Client: How does an antibody grip a site that mixes exposed hydrophobic side chains with acidic ones, spread over helices and loops? The target is a ribbon-helix-helix CopG domain-containing protein from Acinetobacter, and the binder is an Fv.

Target sequence: MKLHNPNPNEPTNLQMLVAEVKKSASSSYHGGYIQVPFRVEFASYTRLEALVKHTGSSRNKIMNDLLRIGIETLVASLDDETIKTLFEIETSITADLYASGKMKSGDQSDD

Starting design: VH: QVQLVQSGAEVKKPGASVKVSCKASGYNFRRYFIHWVRQAPGQGLEWMGYIFMLADVAKYNEKFKGKATMTSDTSASTAYMELSSLRSDDTAVYYCARSKSNSYVLDYWGQGTTVTVSS VL: DIVMTQSPSTLSASVGDRVTITCKASQSIYGFLAWYQQKPGKAPKLLISDASSLQSGVPSRFSGSGSGTEFTLTISSLQPDDFATYFCQQYMPLPVTFGQGTKLEIK

A model of the two together, with the target as the first chain:
């Protein structure tokens, strides 16, 4: 539910991905990551693969772009009480991940 | 457009206190962290801590516990940092900066507030 | 606390040059590194997050790379607007710590 920002120097994650699909910009991510298995629904898969082929970006990158947009959109629609609860859970998960050594340095080559 | 506007320069004597304000606009103030970062003359950047208004949490760099107090007025979209028992080595530019609540990347910064402590 | 060490401390270059600034962490920070540009009398400006993710509105001549303990910021063709001081920042774990800065000067 995030309103469009009228400042053109502050594009949303959606605006950034739209620009990549139109081949007017590019981006990459090489930060930390967690390996998580994911089975994609058939209809979503065909659209995902079309985006991958059209942009030339890796499947992993496009999936993370879409996930980032989806989470951002969901959070924008949630009430403050739910956000506070989620923050508390996220803090605990982050502490566990940092302590566990499960976090990996960035490499998004596995499609 | 996201903007952080800080209060003006302050000149103080040792032993005094100062309260710097940081007024935010252009985004949902409650949903983001406000960090405080200082830069002493000729030195680099030092992280002082953050405040998250929604969860009523303040996290301080241990170096500044007892020196700095971070508060906010959510209805005014304003964060505050108070420095107590000022010494000459507290002379610095103090910045506020914003991050998302799941990150400490400082995407927008205030213009800075110069605090000068001299006899 | 994680110590972030930048090199060089000062770099002289001409317009059009390719420049590289390095940042080394005292222990692994994975990819949790940001780069900032600061001009005299101004606040720092975010250039890059997650080691290599370019912020919107930042020219494509800026790029970042690295993971673990060693990171680089590259400007592929230096422009007059690029003469400034550059800071790296690690943001995991707390406390957040910054490199000491690299001043990029006109030759």
């Amino acid at each position: 539910m995030k309103l469009h920002n009228p400042n053109p120097n502050e594009p949303t994650n959606l605006q950034m991905l739209v620009a990549e699909v139109k081949k007017s910009a590019s981006s990459s991510y090489h930060g930390g990551y967690i390996q998580v298995p994911f089975r994609v629904e058939f209809a979503s898969y065909t659209r995902l693969e079309a985006l991958v082929k059209h942009t030339g970006s890796s499947r992993n990158k496009i999936m993370n772009d879409l996930l980032r947009i989806g989470i951002e959109t969901l959070v924008a629609s949630l009430d403050d009480e739910t956000i506070k609860t989620l923050f508390e859970i996220e803090t605990s998960i982050t502490a566990d991940l940092y302590a566990s050594g499960k976090m990996k340095s960035g490499d998004q080559s596995d499609d | 457009q996201v903007q952080l506007v800080q209060s003006g320069a302050e000149v103080k004597k040792p032993g005094a206190s100062v309260k710097v304000s940081c007024k935010a606009s252009g985004y949902n103030f409650r949903r983001y962290f406000i960090h405080w970062v200082r830069q002493a003359p000729g030195q680099g950047l030092e992280w002082m801590g953050y405040i998250f208004m929604l969860a009523d949490v303040a996290k301080y760099n241990e170096k500044f516990k007892g020196k700095a107090t971070m508060t906010s007025d959510t209805s005014a979209s304003t964060a505050y940092m108070e420095l107590s028992s000022l010494r000459s080595d507290d002379t610095a530019v103090y910045y506020c900066a914003r991050s998302k609540s799941n990150s400490y990347v400082l995407d927008y910064w205030g213009q800075g507030t110069t605090v000068t402590v001299s006899s | 606390d994680i110590v972030m060490t930048q090199s060089p401390s000062t770099l002289s270059a001409s317009v059009g040059d390719r420049v590289t600034i390095t940042c080394k962490a005292s222990q692994s920070i994975y990819g949790f590194l940001a780069w900032y540009q600061q001009k005299p009398g101004k606040a720092p400006k975010l250039l890059i997050s997650d080691a290599s993710s370019l912020q919107s509105g930042v020219p494509s001549r800026f790029s970042g790379s690295g993971s673990g303990t060693e990171f680089t910021l590259t400007i592929s063709s230096l422009q007059p607007d690029d003469f400034a001081t550059y800071f790296c920042q690690q943001y995991m774990p707390l406390p957040v710590t910054f490199g000491q800065g690299t001043k990029l000067e006109i030759k």

Consultant: It has to cover the greasy surfaces while leaving the charges with partners or access to water. Every structure and outcome we discuss is computed, with nothing measured. H: and L: mark the antibody's heavy and light chains, and target residues have no prefix. Numbering runs sequentially along each chain. Each mutant is made from, and compared with, the best design so far, the incumbent.

Client: What happens with H:Leu54Asn, L:Tyr30Leu, L:Phe32Tyr and L:Ser52His?

Consultant: Predicted affinity falls sharply. In the starting design, H:Leu54 in CDR-H2 rests against Asp80 and Ile83, the CDR-L1 rings L:Tyr30 and L:Phe32 meet Met103, and L:Ser52 touches His30. The mutant cannot be placed reliably, so lost hydrophobic contact is only a plausible cause.

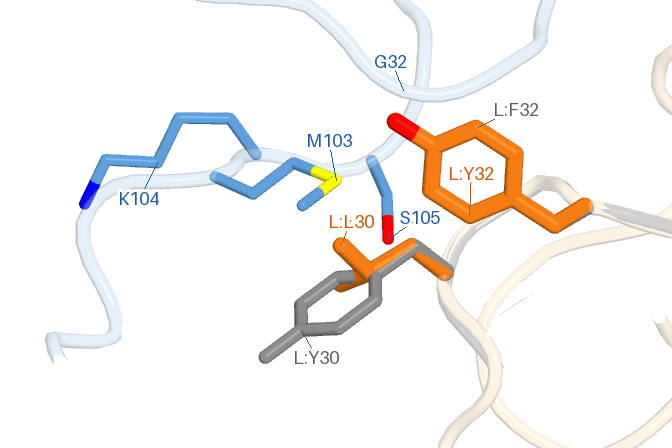
L:Phe32Tyr and L:Tyr30Leu are overlaid on the incumbent's pose near Met103 and Lys104, with old side chains gray, new ones orange and target residues blue. Throughout, dashed lines are the polar contacts of just the one model drawn; the text follows the consensus of the predictions, so the two can differ.

Client: And H:Phe33Leu, H:Phe52Gln, H:Tyr108Trp and L:Ser53Phe?

Consultant: This is expected to be a much weaker binder. Both original phenylalanines lie against Phe87, H:Tyr108 hydrogen-bonds to Glu10, and L:Ser53 to the Ser28 backbone. Glutamine may be a poor partner for an aromatic ring, and phenylalanine lacks serine's hydroxyl, but the new binding geometry is too uncertain to assign blame.

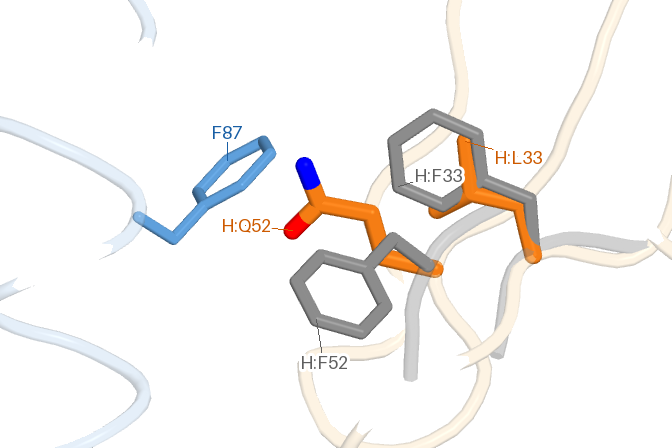
H:Phe52Gln and H:Phe33Leu are superimposed on the incumbent's pose beside Phe87.

Client: What about H:Tyr32Glu with H:Leu54Asn?

Consultant: That brings a large predicted loss, with no dependable placement. H:Tyr32 has no steady target contact beforehand. Glutamate adds negative charge to a loop that binds acidic Asp80, while asparagine offers Ile83 a polar amide in place of leucine. Either could hurt.

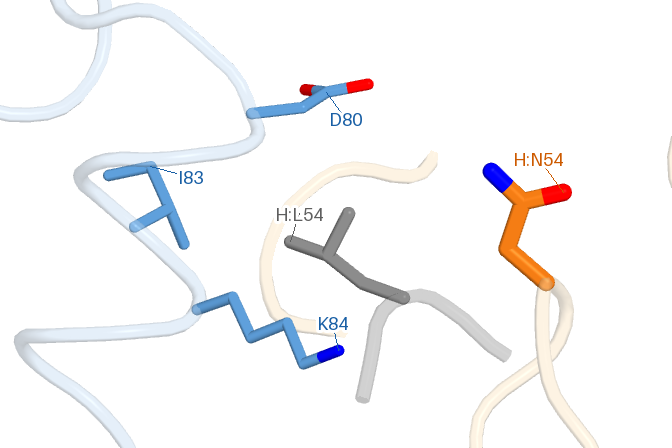
H:Leu54Asn is laid onto the incumbent's pose by Asp80, Ile83 and Lys84.

Client: How do H:Met53Gln, H:Leu54Val, L:Gly31Lys and L:Val96Ile fare?

Consultant: The mutant is far inferior by the score, and its contacts are uncertain. H:Met53 and L:Val96 have no lasting hold on the target, while L:Gly31 grazes the loop from His30 to Gly32. Lysine may crowd that loop, and valine may be too short to replace leucine against Ile83.

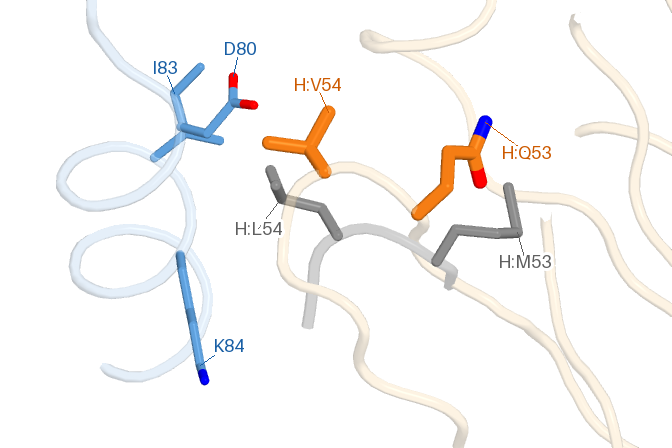
H:Leu54Val and H:Met53Gln appear with Asp80, Ile83 and Lys84.

Client: What do H:Arg30Lys and L:Gln55Arg do?

Consultant: Predicted affinity rises, and this mutant becomes the incumbent. H:Lys30 in CDR-H1 keeps the salt bridge to Asp80 and also leans against that residue. In CDR-L2, where glutamine has no steady contact, L:Arg55 forms a salt bridge with Glu10. Pairing another target acid is an attractive explanation, though neither mutation is tested alone.

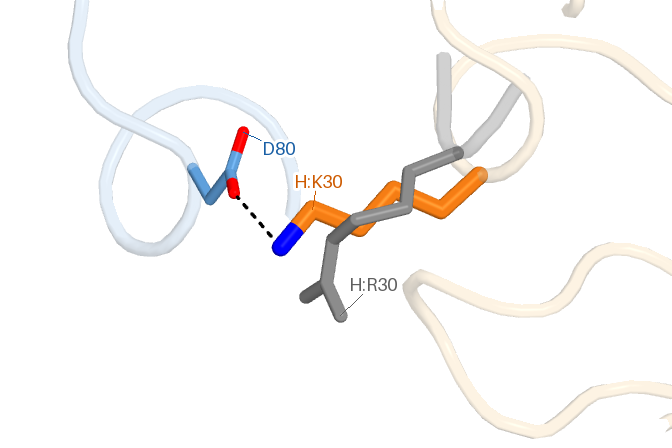
H:Arg30Lys is shown beside Asp80.

Client: Take L:Ser52Thr with L:Met92Phe.

Consultant: Predicted affinity is essentially unchanged, so neither is kept. Threonine touches His30 as serine does. In CDR-L3, phenylalanine retains methionine's contact with Tyr98 and adds Met103, but elsewhere H:Arg31 loses Ile83. These shifts may cancel.

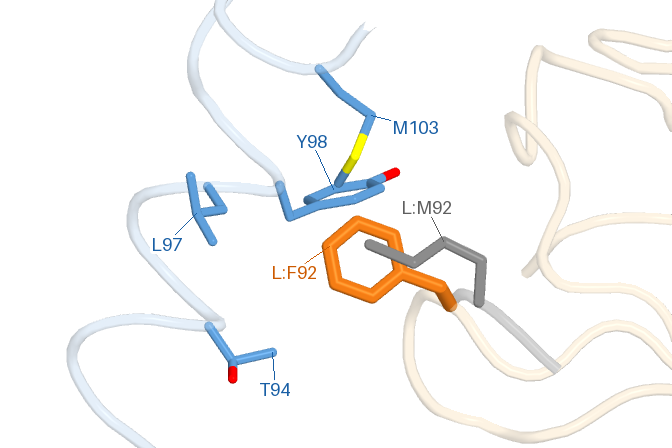
L:Met92Phe is drawn among Thr94, Leu97, Tyr98 and Met103.

Client: And H:Arg98Ser, H:Ser101Thr, L:Tyr30Phe and L:Met92Phe?

Consultant: Together they are expected to enhance affinity, and all four carry forward. L:Phe30 adds Tyr98 to tyrosine's contacts with Met103 and Lys104, while L:Phe92 reaches beyond Tyr98 to Leu97 and Met103. The L:Ser28 backbone gains a hydrogen bond to Tyr98, although H:Tyr108 loses its bond to Glu10. In CDR-H3, position 98 has no steady contact either way, and position 101 shifts from brushing Phe87 to brushing Glu90. Fuller coverage of the hydrophobic patch around Tyr98 may explain the result, but the credit belongs to the set.

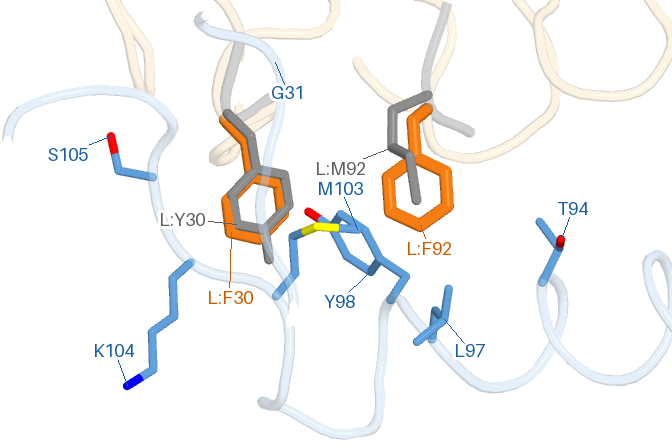
L:Tyr30Phe and L:Met92Phe appear with Leu97, Tyr98, Met103 and Lys104.

Client: What follows from H:Arg31Ile and L:Phe30Met?

Consultant: A steep fall in predicted affinity. H:Arg31 forms a salt bridge with Asp80, hydrogen-bonds to the backbones of Val75 and Leu78, and lies along Ile83. Isoleucine, with no charge or side-chain donor, only touches Val75. L:Met30 keeps Met103 and Lys104 but trades Tyr98 for Ser105, and the L:Ser28 bond to Tyr98 disappears. Both regions probably suffer.

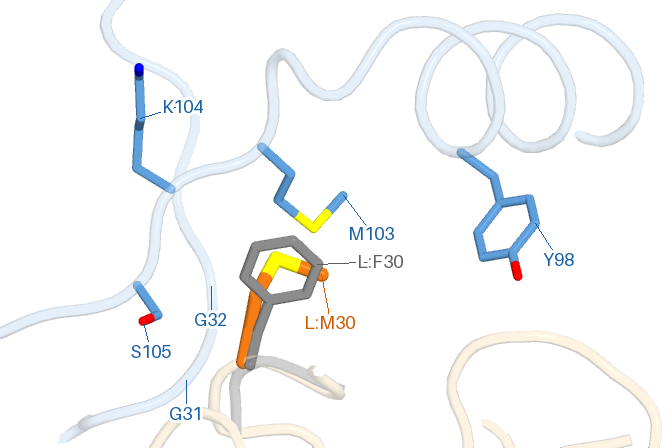
L:Phe30Met is shown near Tyr98, Met103, Lys104 and Ser105.

Client: How about H:Phe33Leu with L:Phe30Tyr?

Consultant: It is about level by the score, and the incumbent stays. Leucine still meets Phe87, now joined by H:Thr101, and tyrosine preserves the contacts with Tyr98, Met103 and Lys104. A backbone hydrogen bond between L:Gly31 and the target's Gly31 is lost, but the replacements seem to do much the same jobs.

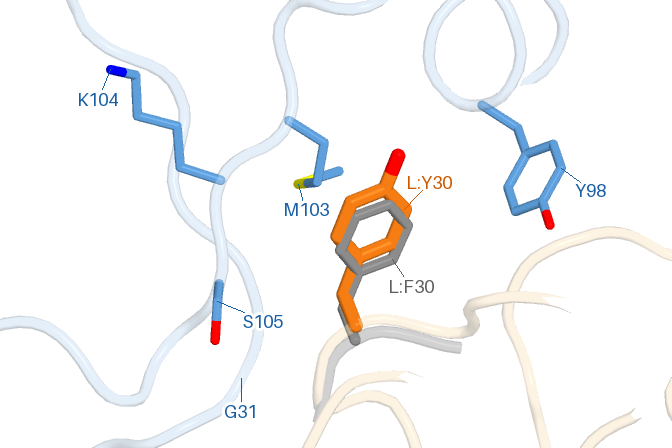
L:Phe30Tyr is drawn with Gly31, Tyr98, Met103 and Lys104.

Client: What if we make the reversions L:Arg55Gln and L:Phe92Met?

Consultant: They are expected to reduce affinity. Neutral glutamine gives up the salt bridge and only skims Glu10. Methionine holds Tyr98 but lets go of Leu97 and Met103. This suggests that the charge pair, the ring's wider coverage, or both are useful.

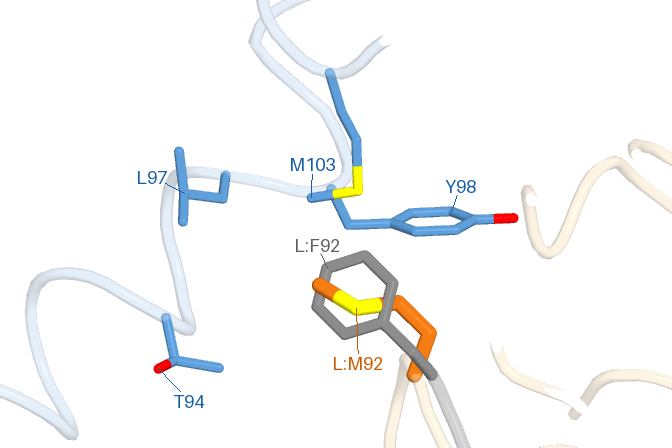
L:Phe92Met appears beside Thr94, Leu97, Tyr98 and Met103.

Client: And H:Phe33Met with L:Pro93Leu?

Consultant: The predicted loss is large. Methionine still contacts Phe87 and leucine still contacts Tyr98, so the direct contacts explain little. However, L:Gln27 and L:Ser28 lose their hydrogen bonds to Tyr98. Proline restricts the backbone, and may hold CDR-L3 in a shape that supports those bonds.

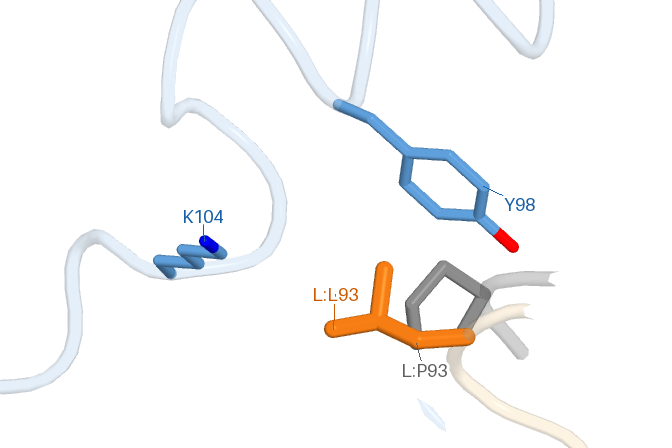
L:Pro93Leu is shown with Tyr98 and Lys104.

Client: Where do H:Leu54Asn and L:Asp50Tyr land?

Consultant: Far below the incumbent in predicted affinity. Beforehand, H:Leu54 sits against Asp80, Ile83 and Lys84, and L:Asp50 against Tyr29. The mutant has no trustworthy bound arrangement. Asparagine again removes a hydrophobic side chain, and tyrosine may be too bulky for aspartate's place.

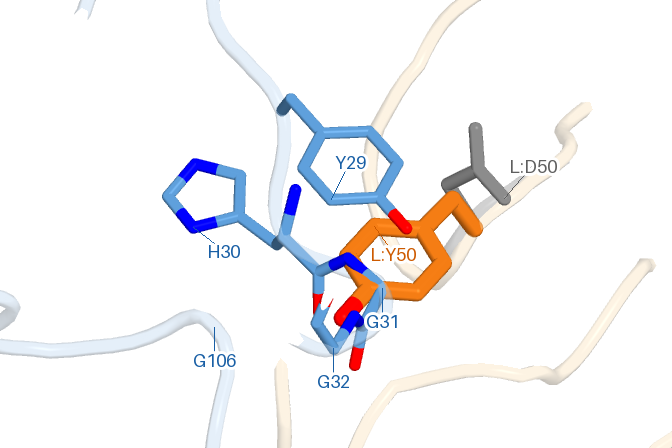
L:Asp50Tyr is overlaid on the incumbent's pose near Tyr29, His30 and Gly31.

Client: What about H:Phe33Leu with H:Ala55Ser?

Consultant: This is expected to be a stronger binder, and it takes over as incumbent. H:Leu33 maintains the contact with Phe87, and H:Tyr50 and H:Thr101 close in on that ring. H:Ser55 settles against Lys84, which alanine hardly reaches. The smaller leucine may let its neighbours approach, but it makes no net difference when paired with L:Phe30Tyr, so it cannot take sole credit.

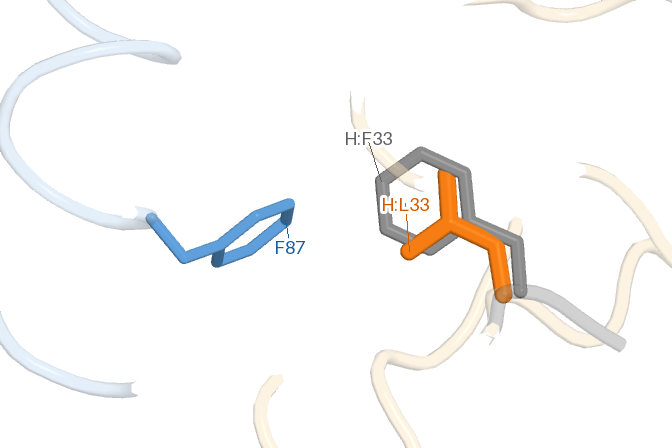
H:Phe33Leu is drawn next to Phe87.

Client: Consider H:Leu54Arg and L:Phe32Gln.

Consultant: Predicted affinity falls a long way. H:Arg54 touches Ile83, forms a salt bridge with Asp80 and hydrogen-bonds to the Leu78 backbone. Meanwhile H:Arg31 loses its own salt bridge and backbone bonds, so the newcomer appears to compete for the same partners. L:Gln32 hydrogen-bonds to the Gly32 backbone but gives up the ring's coverage of Gly31, Gly32 and Met103. New polar contacts need not repay what they displace.

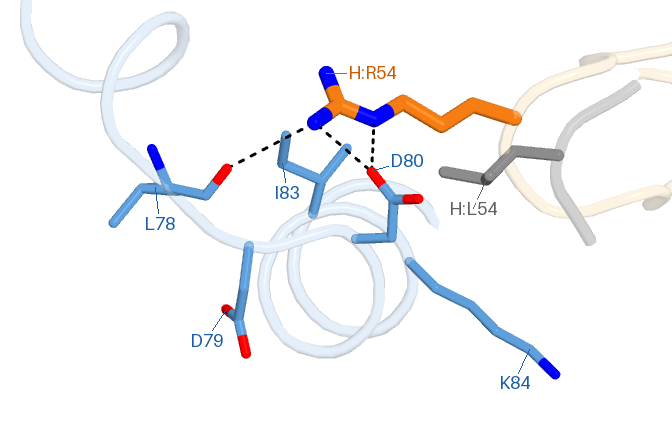
H:Leu54Arg appears among Leu78, Asp80, Ile83 and Lys84.

Client: How do L:Phe30Tyr and L:Phe92Trp compare?

Consultant: The pair is inferior by the score. L:Phe30 spans Tyr98, Met103, Lys104 and Ser105, whereas tyrosine here keeps only Met103. Tryptophan retains Thr94, Leu97 and Met103 but also loses Tyr98. Since L:Tyr30 can reach Tyr98 alongside L:Phe92, the larger indole may be disturbing the shared fit.

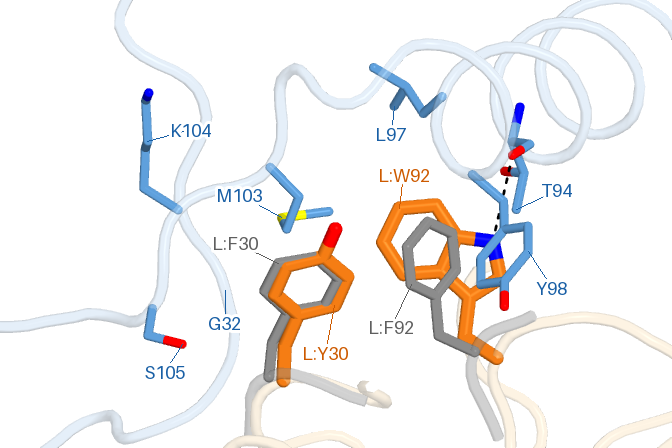
L:Phe92Trp and L:Phe30Tyr are shown with Leu97, Tyr98, Met103 and Lys104.

Client: And H:Ala58Thr with L:Tyr91Ala?

Consultant: No appreciable change in affinity is predicted, and neither is adopted. These positions have no steady target contact before or after. H:Val57 picks up a contact with Phe87, without evident benefit.

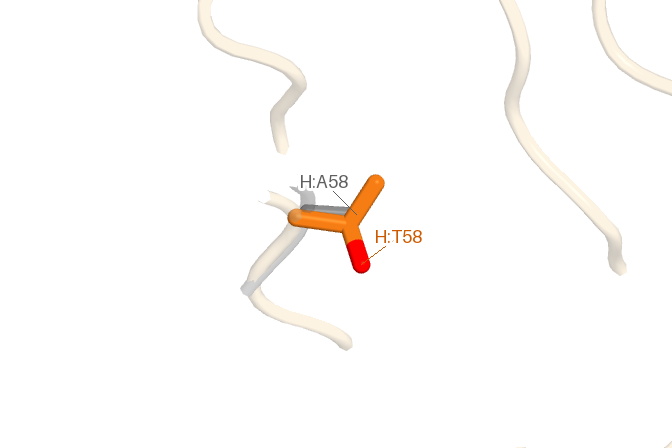
H:Ala58Thr is shown with no target residue close enough to draw.

Client: What do H:Leu54Val and L:Gly31Lys give?

Consultant: They are expected to reduce affinity greatly, and the mutant's position on the target is unresolved. In the incumbent, L:Gly31 makes a backbone-to-backbone hydrogen bond with the target's Gly31, a close approach that lysine may obstruct. Valine is hydrophobic but shorter than leucine and branched nearer the backbone, so it may fit the helix poorly. Their effects cannot be separated.

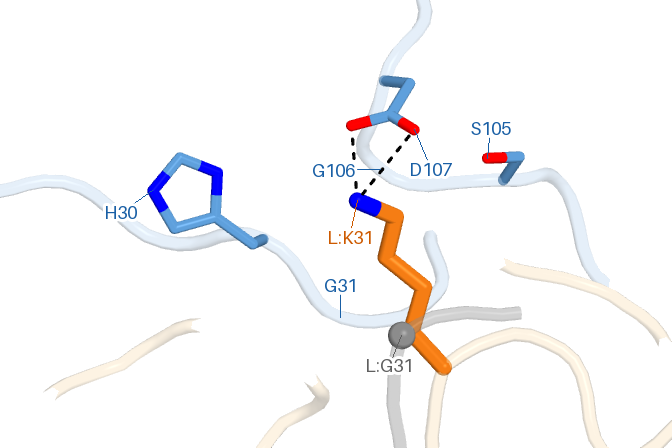
L:Gly31Lys is drawn near His30, Gly31, Ser105 and Asp107.

Client: Which design is best overall?

Consultant: The one carrying H:Arg30Lys, H:Phe33Leu, H:Ala55Ser, H:Arg98Ser, H:Ser101Thr, L:Tyr30Phe, L:Gln55Arg and L:Met92Phe. It is expected to be a much stronger binder than the start, with moderate confidence in its modelled interface.

Final design: VH: QVQLVQSGAEVKKPGASVKVSCKASGYNFKRYLIHWVRQAPGQGLEWMGYIFMLSDVAKYNEKFKGKATMTSDTSASTAYMELSSLRSDDTAVYYCASSKTNSYVLDYWGQGTTVTVSS VL: DIVMTQSPSTLSASVGDRVTITCKASQSIFGFLAWYQQKPGKAPKLLISDASSLRSGVPSRFSGSGSGTEFTLTISSLQPDDFATYFCQQYFPLPVTFGQGTKLEIK

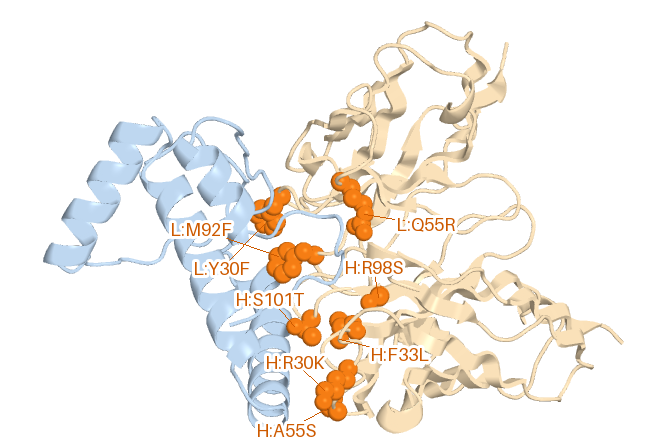
The final complex shows the target in pale blue and the binder in pale orange, with side chains that differ from the start as orange spheres.

Client: So what does this target want from a binder?

Consultant: The predictions favor positive side chains at its acids: H:Lys30 and H:Arg31 at Asp80, with the arginine also bonding to nearby backbone, and L:Arg55 at Glu10, though that contact is no longer a salt bridge in the final model. They favor H:Leu54 against Ile83, small H:Ser55 beside Lys84, and a largely hydrophobic surround for Phe87 from H:Leu33, H:Tyr50, H:Phe52 and H:Thr101. The patch around Tyr98 and Met103 suits L:Phe30, L:Phe32, L:Phe92 and L:Pro93, while L:Gly31 leaves room for the backbones to meet.

Because the mutations come in groups, the warnings are inferences. Every mutant replacing H:Leu54 shows a large predicted loss, whether the substitute is polar, shorter or charged. The predictions also argue against removing H:Arg31 or L:Pro93, putting lysine in place of L:Gly31, and choosing side chains that surrender contact with Tyr98.